Scientist: The target is a DUF4406 domain-containing protein from Bacillota: MKNIVLCGSMKVKDEIIRIKDILERNGWNVFLPKECMEGLPKLIASRKHFERIINEDNPYILIVNATKNGIENYIGPNSFAEIAFAFFYNKKVYLLNDYYEPYLDELEGWNILPLKGNLDNIK

The starting nanobody, numbered sequentially along its chain, is: QVQLQESGGGLVQPGGSLRLSCAASGDISKFIFQGWYRQSPGKQRELVATIILDFLALHVYSVKGRFTISRENAKNAWYLQMNSLKPEDTGVYYCHALEEDGRRSWGQGTQVTVSS

Predicted starting complex, target first:
Amino acid sequence: MKNIVLCGSMKVKDEIIRIKDILERNGWNVFLPKECMEGLPKLIASRKHFERIINEDNPYILIVNATKNGIENYIGPNSFAEIAFAFFYNKKVYLLNDYYEPYLDELEGWNILPLKGNLDNIK
Amino acid sequence: QVQLQESGGGLVQPGGSLRLSCAASGDISKFIFQGWYRQSPGKQRELVATIILDFLALHVYSVKGRFTISRENAKNAWYLQMNSLKPEDTGVYYCHALEEDGRRSWGQGTQVTVSS
């Protein structure tokens, strides 16, 4: 069974839960962002999520870069840190949607793979 | 617009050490990603080490345990301590920073040569 860690803002929790359900039906063991870290300081919650990225058995990483405040494919600073962290640890990193243009140089240069909404393209 | 200036490069024997410095002309607290890239002869520029969100220090596998990135907020500067240098570490080292809005800054580069 393959492990996958979802990264994204809890402001798009409904989308994250929808993606989790689809992936579980397809045989993935899914780890959620921040869900088990509610009530913790933001920095501590982020550090625990980073530990999950490196401690789980070779997980895939999926960034749920949903629209936020009218901005498509949004990647905030915390999600960007997770992407960089996963890249440094040689994890396969996917974006649920397309590239977030302000960070395009890094995302393309690190071979971060946009699914453009199609979860069947993981691998 | 923030200006970045590298220093500390030079010629060193294998096994030696160098400390690179990057000085910024303005407040570095606004950077979400800052670090060091290098360009070896005949290769593309590659990321070496970075500090993300003011605290997360990451190093690529080839330098992990030998290089250490750090920053000094009071001096608007960050550093790359390079120990146990190897000939394959030879190249031009650039400091780099990214702001949340996508604005990027690059230094001019400093040469590091590891040779007998």

Every structure and binding outcome here is computed rather than measured.

How does the binder candidate Ile32Trp + Leu58Met + Leu98Ala fare against this starting baseline?

Colleague: It is predicted to fare far worse. In the baseline, binder Ile32 in CDR1 and Leu98 in CDR3 share target Tyr103, while Leu58 in CDR2 meets target Phe85 and Phe88. The candidate has no reliable pose, so crowding by tryptophan or a hole left by alanine are only guesses.

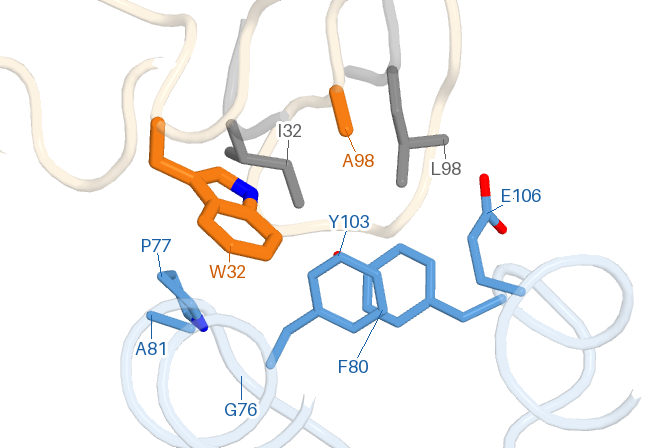
Ile32Trp + Leu98Ala near target Pro77, Phe80 and Tyr103, with old side chains gray, new ones orange and target residues blue. In every panel, a dashed line is a polar contact in that particular model; the discussion ignores those that don't recur across predictions.

Scientist: Which binds more tightly, His59Leu + Glu100Arg or the baseline?

Colleague: Neither; the predictions look equivalent, and the baseline stays. Binder position 59 only grazes target Phe88 either way. Arg100, like the glutamate, rests on target Pro77 and hydrogen-bonds to Tyr103 through its own backbone, which may explain why reversing the charge is tolerated.

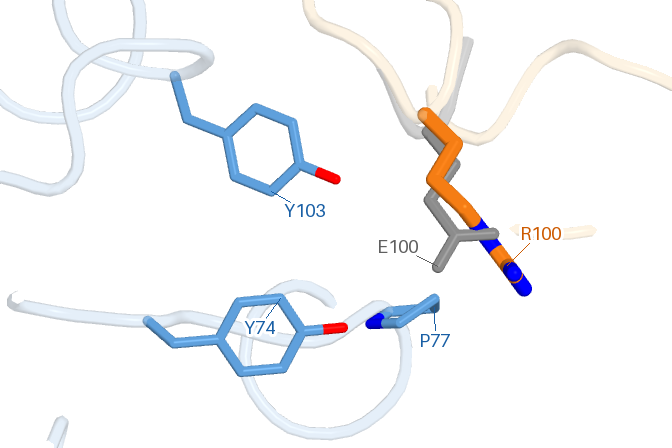
Glu100Arg beside target Tyr74, Pro77 and Tyr103.

Scientist: Does Phe33Asn + Leu58Phe gain or lose affinity?

Colleague: It loses a great deal of predicted affinity, with no dependable pose. Binder Phe33 in CDR1 normally lies against target Phe80 and Trp110, rings that a small polar asparagine would probably cover poorly. The larger side chain at binder position 58 could also contribute.

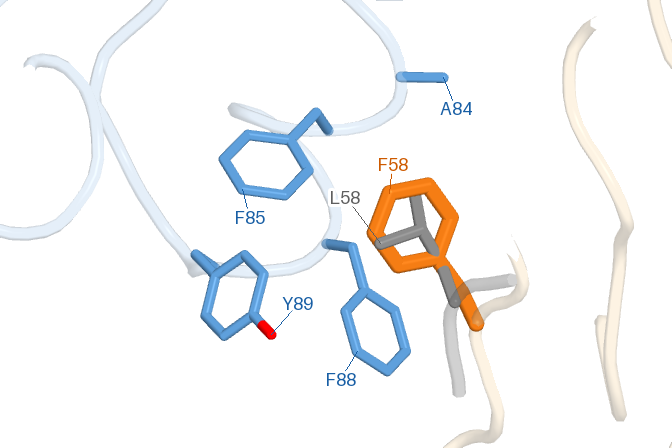
Leu58Phe beside target Ala84, Phe85, Phe88 and Tyr89.

Scientist: How would you characterise Leu56Tyr + Leu98Tyr?

Colleague: Very unfavourable: modelled binding suffers badly. Binder Leu56 in CDR2 contacts target Phe50 and Phe85, and Leu98 contacts target Phe80 and Tyr103. Tyrosines may be too bulky or polar for these spots, but no trustworthy pose emerges to show it.

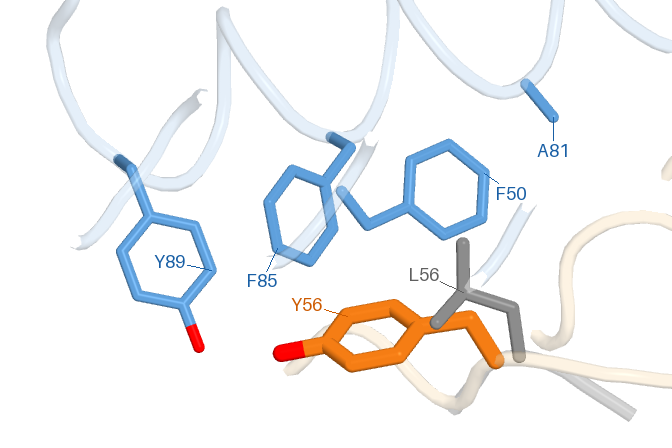
Leu56Tyr laid onto the baseline pose, near target Phe50, Ala81 and Phe85.

Scientist: What is your verdict on Ile32Val + Leu98Val: help, hindrance or neither?

Colleague: A large predicted hindrance, leaving the binder's placement uncertain. Both swaps stay hydrophobic but remove a carbon from side chains that reach target Tyr103. I infer that this patch needs enough reach as well as nonpolar character.

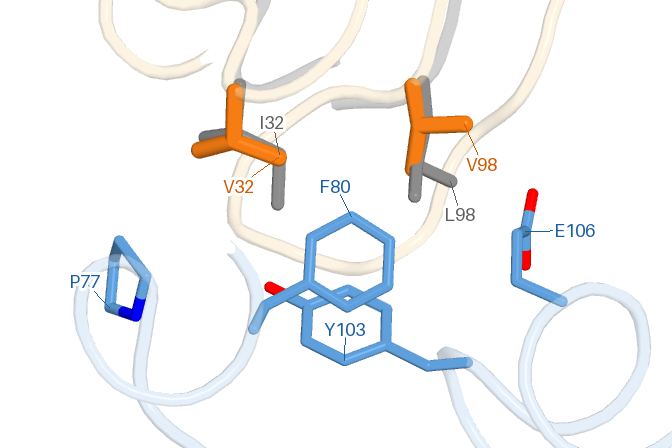
Ile32Val + Leu98Val near target Pro77, Phe80 and Tyr103.

Scientist: How does Phe55Trp + Arg104Lys fare?

Colleague: About equally in the prediction, so neither swap is kept. In CDR2, binder Trp55 touches target Phe50 where phenylalanine touched Leu43. In CDR3, Lys104 keeps the hydrogen bond to the target's Pro102 backbone and the contact with Asp105, but loses the salt bridges to Asp105 and Glu106. The swaps could each be harmless or could offset one another.

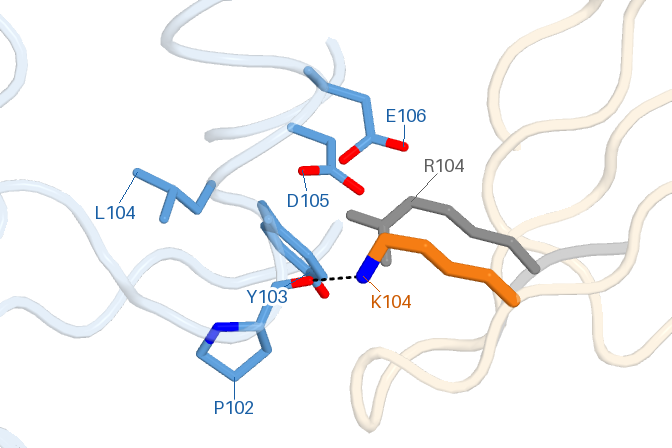
Arg104Lys beside target Pro102, Asp105 and Glu106.

Scientist: Compare Phe55Tyr + Leu56Lys with the baseline: which binds more tightly?

Colleague: The baseline is expected to, by far. Binder Phe55 and Leu56 cover target Leu43, Phe50 and Phe85, and the candidate finds no convincing pose. Burying a lysine's charge on that oily surface is a plausible cost, though the tyrosine's part is unresolved.

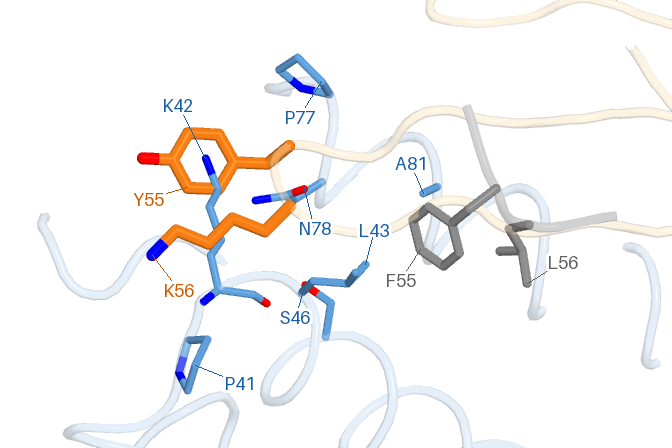
Phe55Tyr + Leu56Lys laid onto the baseline pose, near target Leu43, Ser46, Asn78 and Ala81.

Scientist: Does Ile32Phe + Asp101Asn gain or lose affinity?

Colleague: It gains predicted affinity and becomes the baseline. Binder Phe32 keeps target Pro77 and Tyr103 and also reaches Phe80, while binder Phe55 picks up target Phe50. Position 101 in CDR3 only brushes target Pro102 before and after. A ring fitting among the target's rings seems the likelier cause, but the swaps are not separated.

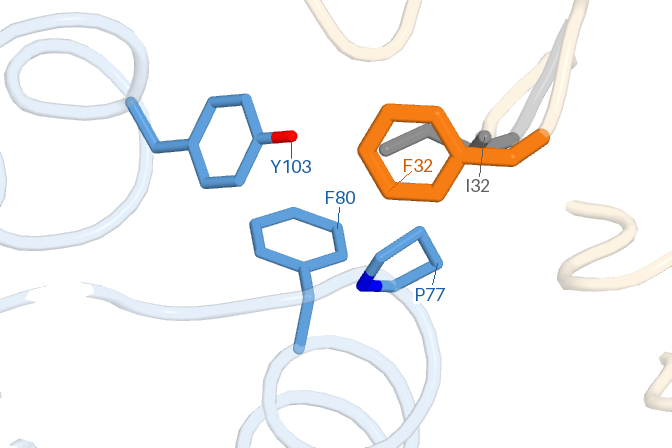
Ile32Phe among target Pro77, Phe80 and Tyr103.

Scientist: What is the effect of Leu98Met?

Colleague: Favourable: computed binding improves, and the swap is carried forward. With Phe32 in place, binder Leu98 touches only target Tyr103, whereas methionine also reaches Phe80 and Glu106. Its longer, flexible chain probably follows this surface better. Elsewhere, binder Ile52 gains target Phe80, and binder Leu56 gains target Ala81.

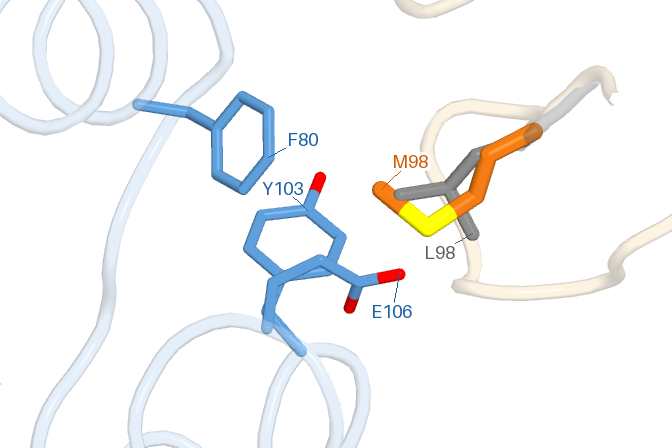
Leu98Met among target Phe80, Tyr103 and Glu106.

Scientist: Is Phe33Asp a help, a hindrance or neither?

Colleague: A severe hindrance in the prediction, with no settled pose. Binder Phe33 now contacts target Phe80, Glu106 and Trp110. Aspartate removes the ring and would put a negative charge near that glutamate, so lost packing and repulsion are both plausible.

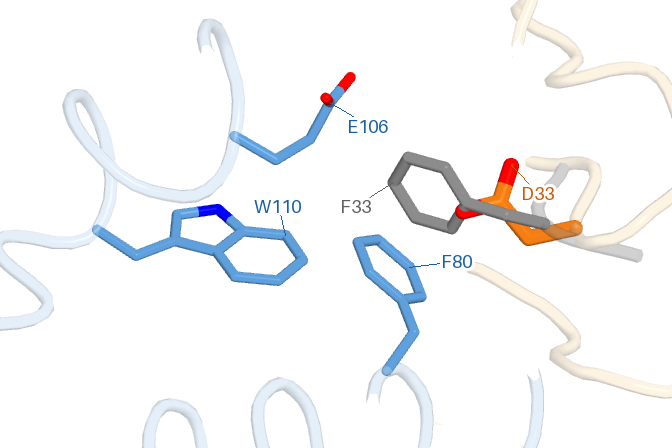
Phe33Asp laid onto the baseline pose, near target Phe80, Glu106 and Trp110.

Scientist: How does Phe32Trp + Phe33Trp fare?

Colleague: Far worse, as modelled. Both tryptophans keep the same target partners, but other contacts disappear: binder Ile52 with target Phe80, Leu56 with target Ala81, and the packing of Arg104 against target Asp105. The bigger rings may prevent the rest of the binder from seating closely.

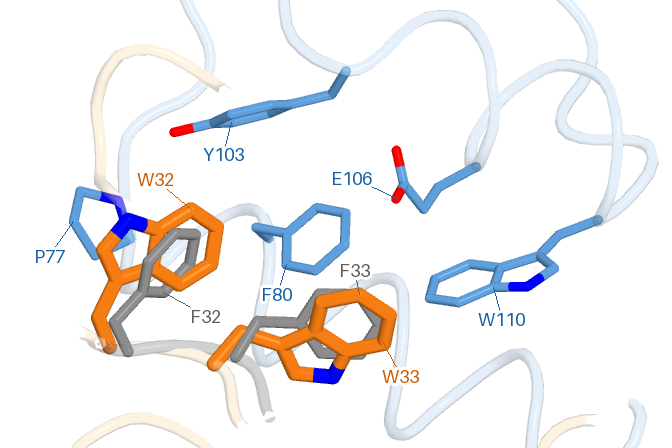
Phe32Trp + Phe33Trp near target Pro77, Phe80, Tyr103 and Trp110.

Scientist: Which binds more tightly, Phe33Trp + Leu53Tyr or the baseline?

Colleague: The baseline, by a wide predicted margin. Binder Trp33 keeps target Phe80 and Trp110 but trades Glu106 for Ala84. In CDR2, position 53 leaves target Pro77 and Asn78 for Leu40. Binder Ile52 and Leu56 again lose target Phe80 and Ala81, respectively, which casts suspicion on the shared Trp33 without isolating it.

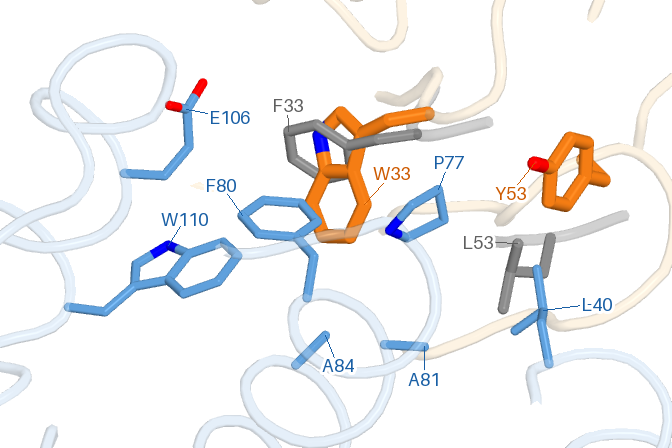
Phe33Trp + Leu53Tyr near target Leu40, Pro77, Phe80 and Trp110.

Scientist: Does Ile52Val + Leu53Met + Arg104Asp gain or lose affinity?

Colleague: Its expected affinity drops steeply, and no credible pose remains. Binder Ile52 and Leu53 normally cover target Pro77, Asn78, Phe80 and Ala81. Binder Arg104 pairs with target Asp105 and Glu106, so aspartate could turn attraction into repulsion, although any of the swaps may contribute.

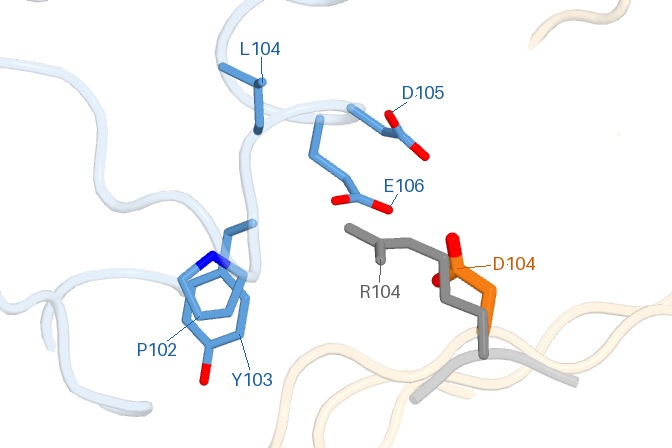
Arg104Asp laid onto the baseline pose, near target Pro102, Asp105 and Glu106.

Scientist: Characterise the effect of Phe32Tyr + Phe33Tyr.

Colleague: Strongly unfavourable for predicted binding, and the pose becomes uncertain. Each swap adds only a hydroxyl to a binder ring that lies against target Phe80. A buried hydroxyl needs room and a hydrogen-bond partner, and perhaps at least one site cannot supply them.

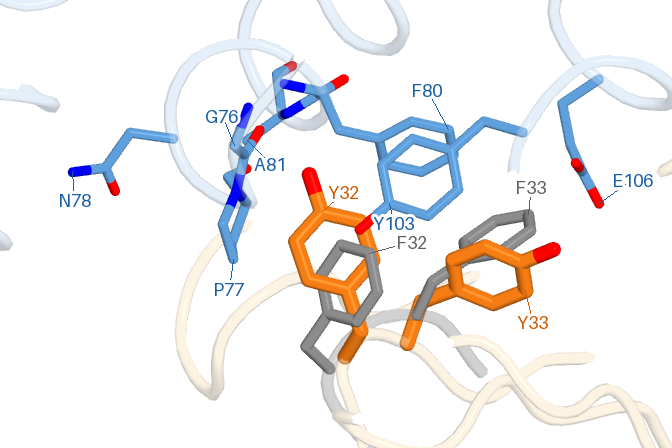
Phe32Tyr + Phe33Tyr laid onto the baseline pose, near target Pro77, Phe80 and Tyr103.

Scientist: Your verdict on Arg104Met?

Colleague: A major hindrance to modelled binding, with no reliable placement. Methionine is long, but its side chain can neither form salt bridges with target Asp105 and Glu106 nor donate a hydrogen bond to the Pro102 backbone. Since lysine was tolerated alongside Phe55Trp, positive charge, that hydrogen bond or both appear important.

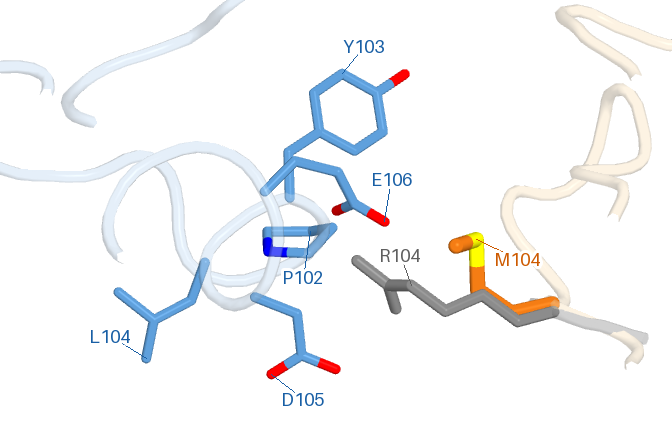
Arg104Met laid onto the baseline pose, near target Pro102, Asp105 and Glu106.

Scientist: How does Leu58Arg fare?

Colleague: It is predicted to fare far worse, and yields no clear pose. Binder Leu58 sits against target Ala84, Phe85 and Phe88. That nonpolar helix face probably offers a long, charged arginine nothing to replace the water it must shed.

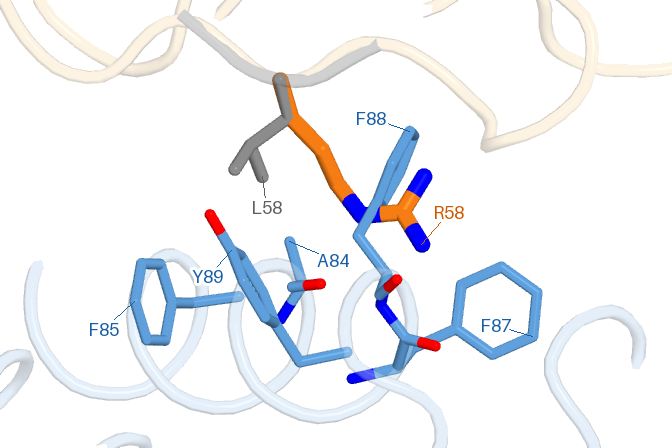
Leu58Arg laid onto the baseline pose, near target Ala84, Phe85 and Phe88.

Scientist: Compare Gln34Ile + Asp54Glu + Phe55Trp with the baseline: which binds more tightly?

Colleague: The candidate is predicted to, and it becomes the baseline. Binder positions 34 in CDR1 and 54 in CDR2 have no consistent target contact before or after, and Trp55 meets the same target Leu43 and Phe50 as phenylalanine. The contacts do not explain the gain.

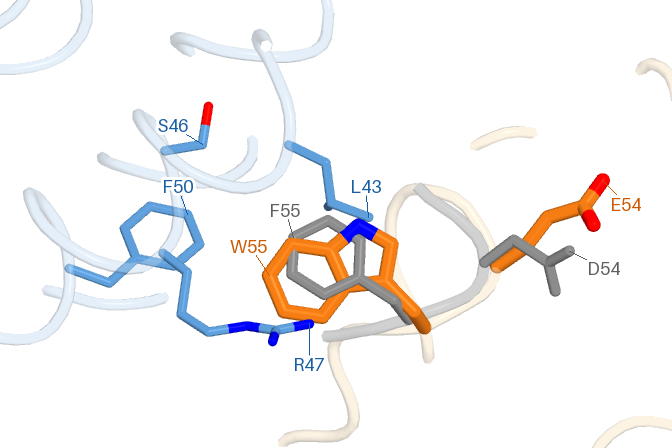
Asp54Glu + Phe55Trp near target Leu43, Ser46, Arg47 and Phe50.

Scientist: Does Phe32Ile + Ile34Met + Ile52Val gain or lose affinity?

Colleague: It loses predicted affinity, so the baseline stands. Binder Ile32 gives up target Phe80, and binder Phe33 loses target Glu106. Val52 still touches target Phe80 and Ala81, while Met34 makes no lasting contact. This fits a preference for phenylalanine at binder position 32, though again other swaps come with it.

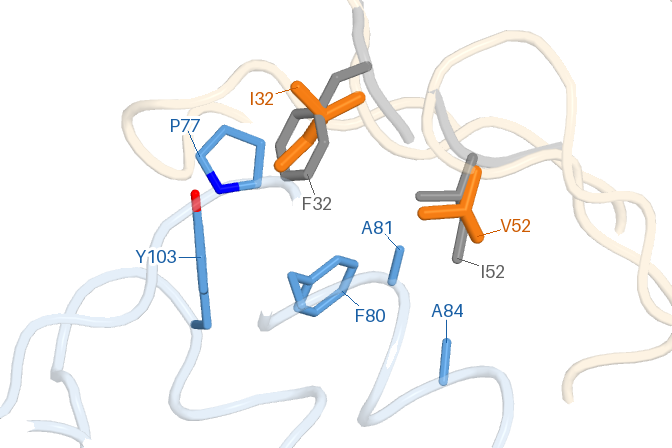
Phe32Ile + Ile52Val near target Pro77, Phe80, Ala81 and Tyr103.

Scientist: What is the effect of Phe32His + Leu56Val + Leu58Ile?

Colleague: Very unfavourable: computed binding suffers greatly, with no dependable pose. Histidine brings polarity to the ring facing target Pro77, Phe80 and Tyr103. Valine and isoleucine branch nearer the backbone than leucine and may fit less well around target Phe85. These effects cannot be separated.

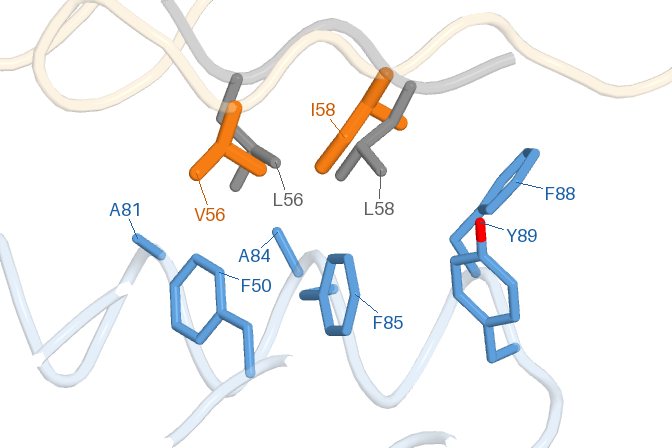
Leu56Val + Leu58Ile near target Phe50, Ala81, Phe85 and Phe88.

Scientist: Which design is best overall?

Colleague: The one carrying Ile32Phe + Gln34Ile + Asp54Glu + Phe55Trp + Leu98Met + Asp101Asn. It is predicted to bind far better than the start, with a confidently modelled interface. Its sequence is: QVQLQESGGGLVQPGGSLRLSCAASGDISKFFFIGWYRQSPGKQRELVATIILEWLALHVYSVKGRFTISRENAKNAWYLQMNSLKPEDTGVYYCHAMEENGRRSWGQGTQVTVSS

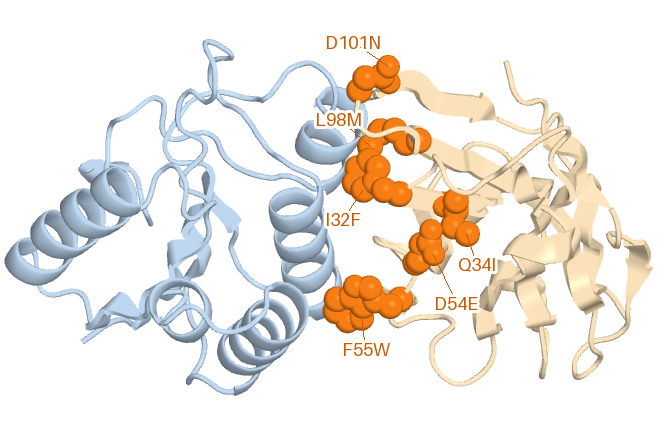
The whole final complex, with the target pale blue, the binder pale orange and side chains that differ from the start as orange spheres.

Scientist: What does this target want from a binder?

Colleague: The predictions favour closely fitted hydrophobic side chains over its aromatic-rich helices. Around target Pro77, Phe80, Tyr103 and Trp110, that means phenylalanines at binder positions 32 and 33 and methionine at 98, the only improvement traced to a single swap. In CDR2, they favour Ile52 and leucines at 53, 56 and 58 along the target surface from Pro77 to Phe88, with an aromatic at 55 facing target Leu43 and Phe50. Binder Leu47, Thr50 and Val60 also cover target Phe88, but are never varied.

At the polar edge, they favour a positively charged hydrogen-bond donor at binder position 104, facing target Pro102, Asp105 and Glu106. Binder position 100 hydrogen-bonds through its backbone and appears more permissive.

The clearest things to avoid are aspartate at binder position 33, arginine at 58 and methionine at 104. Combined swaps also argue, less directly, against enlarging or hydroxylating the rings at 32 and 33, shortening 32 and 98 together, or putting polar groups at 56.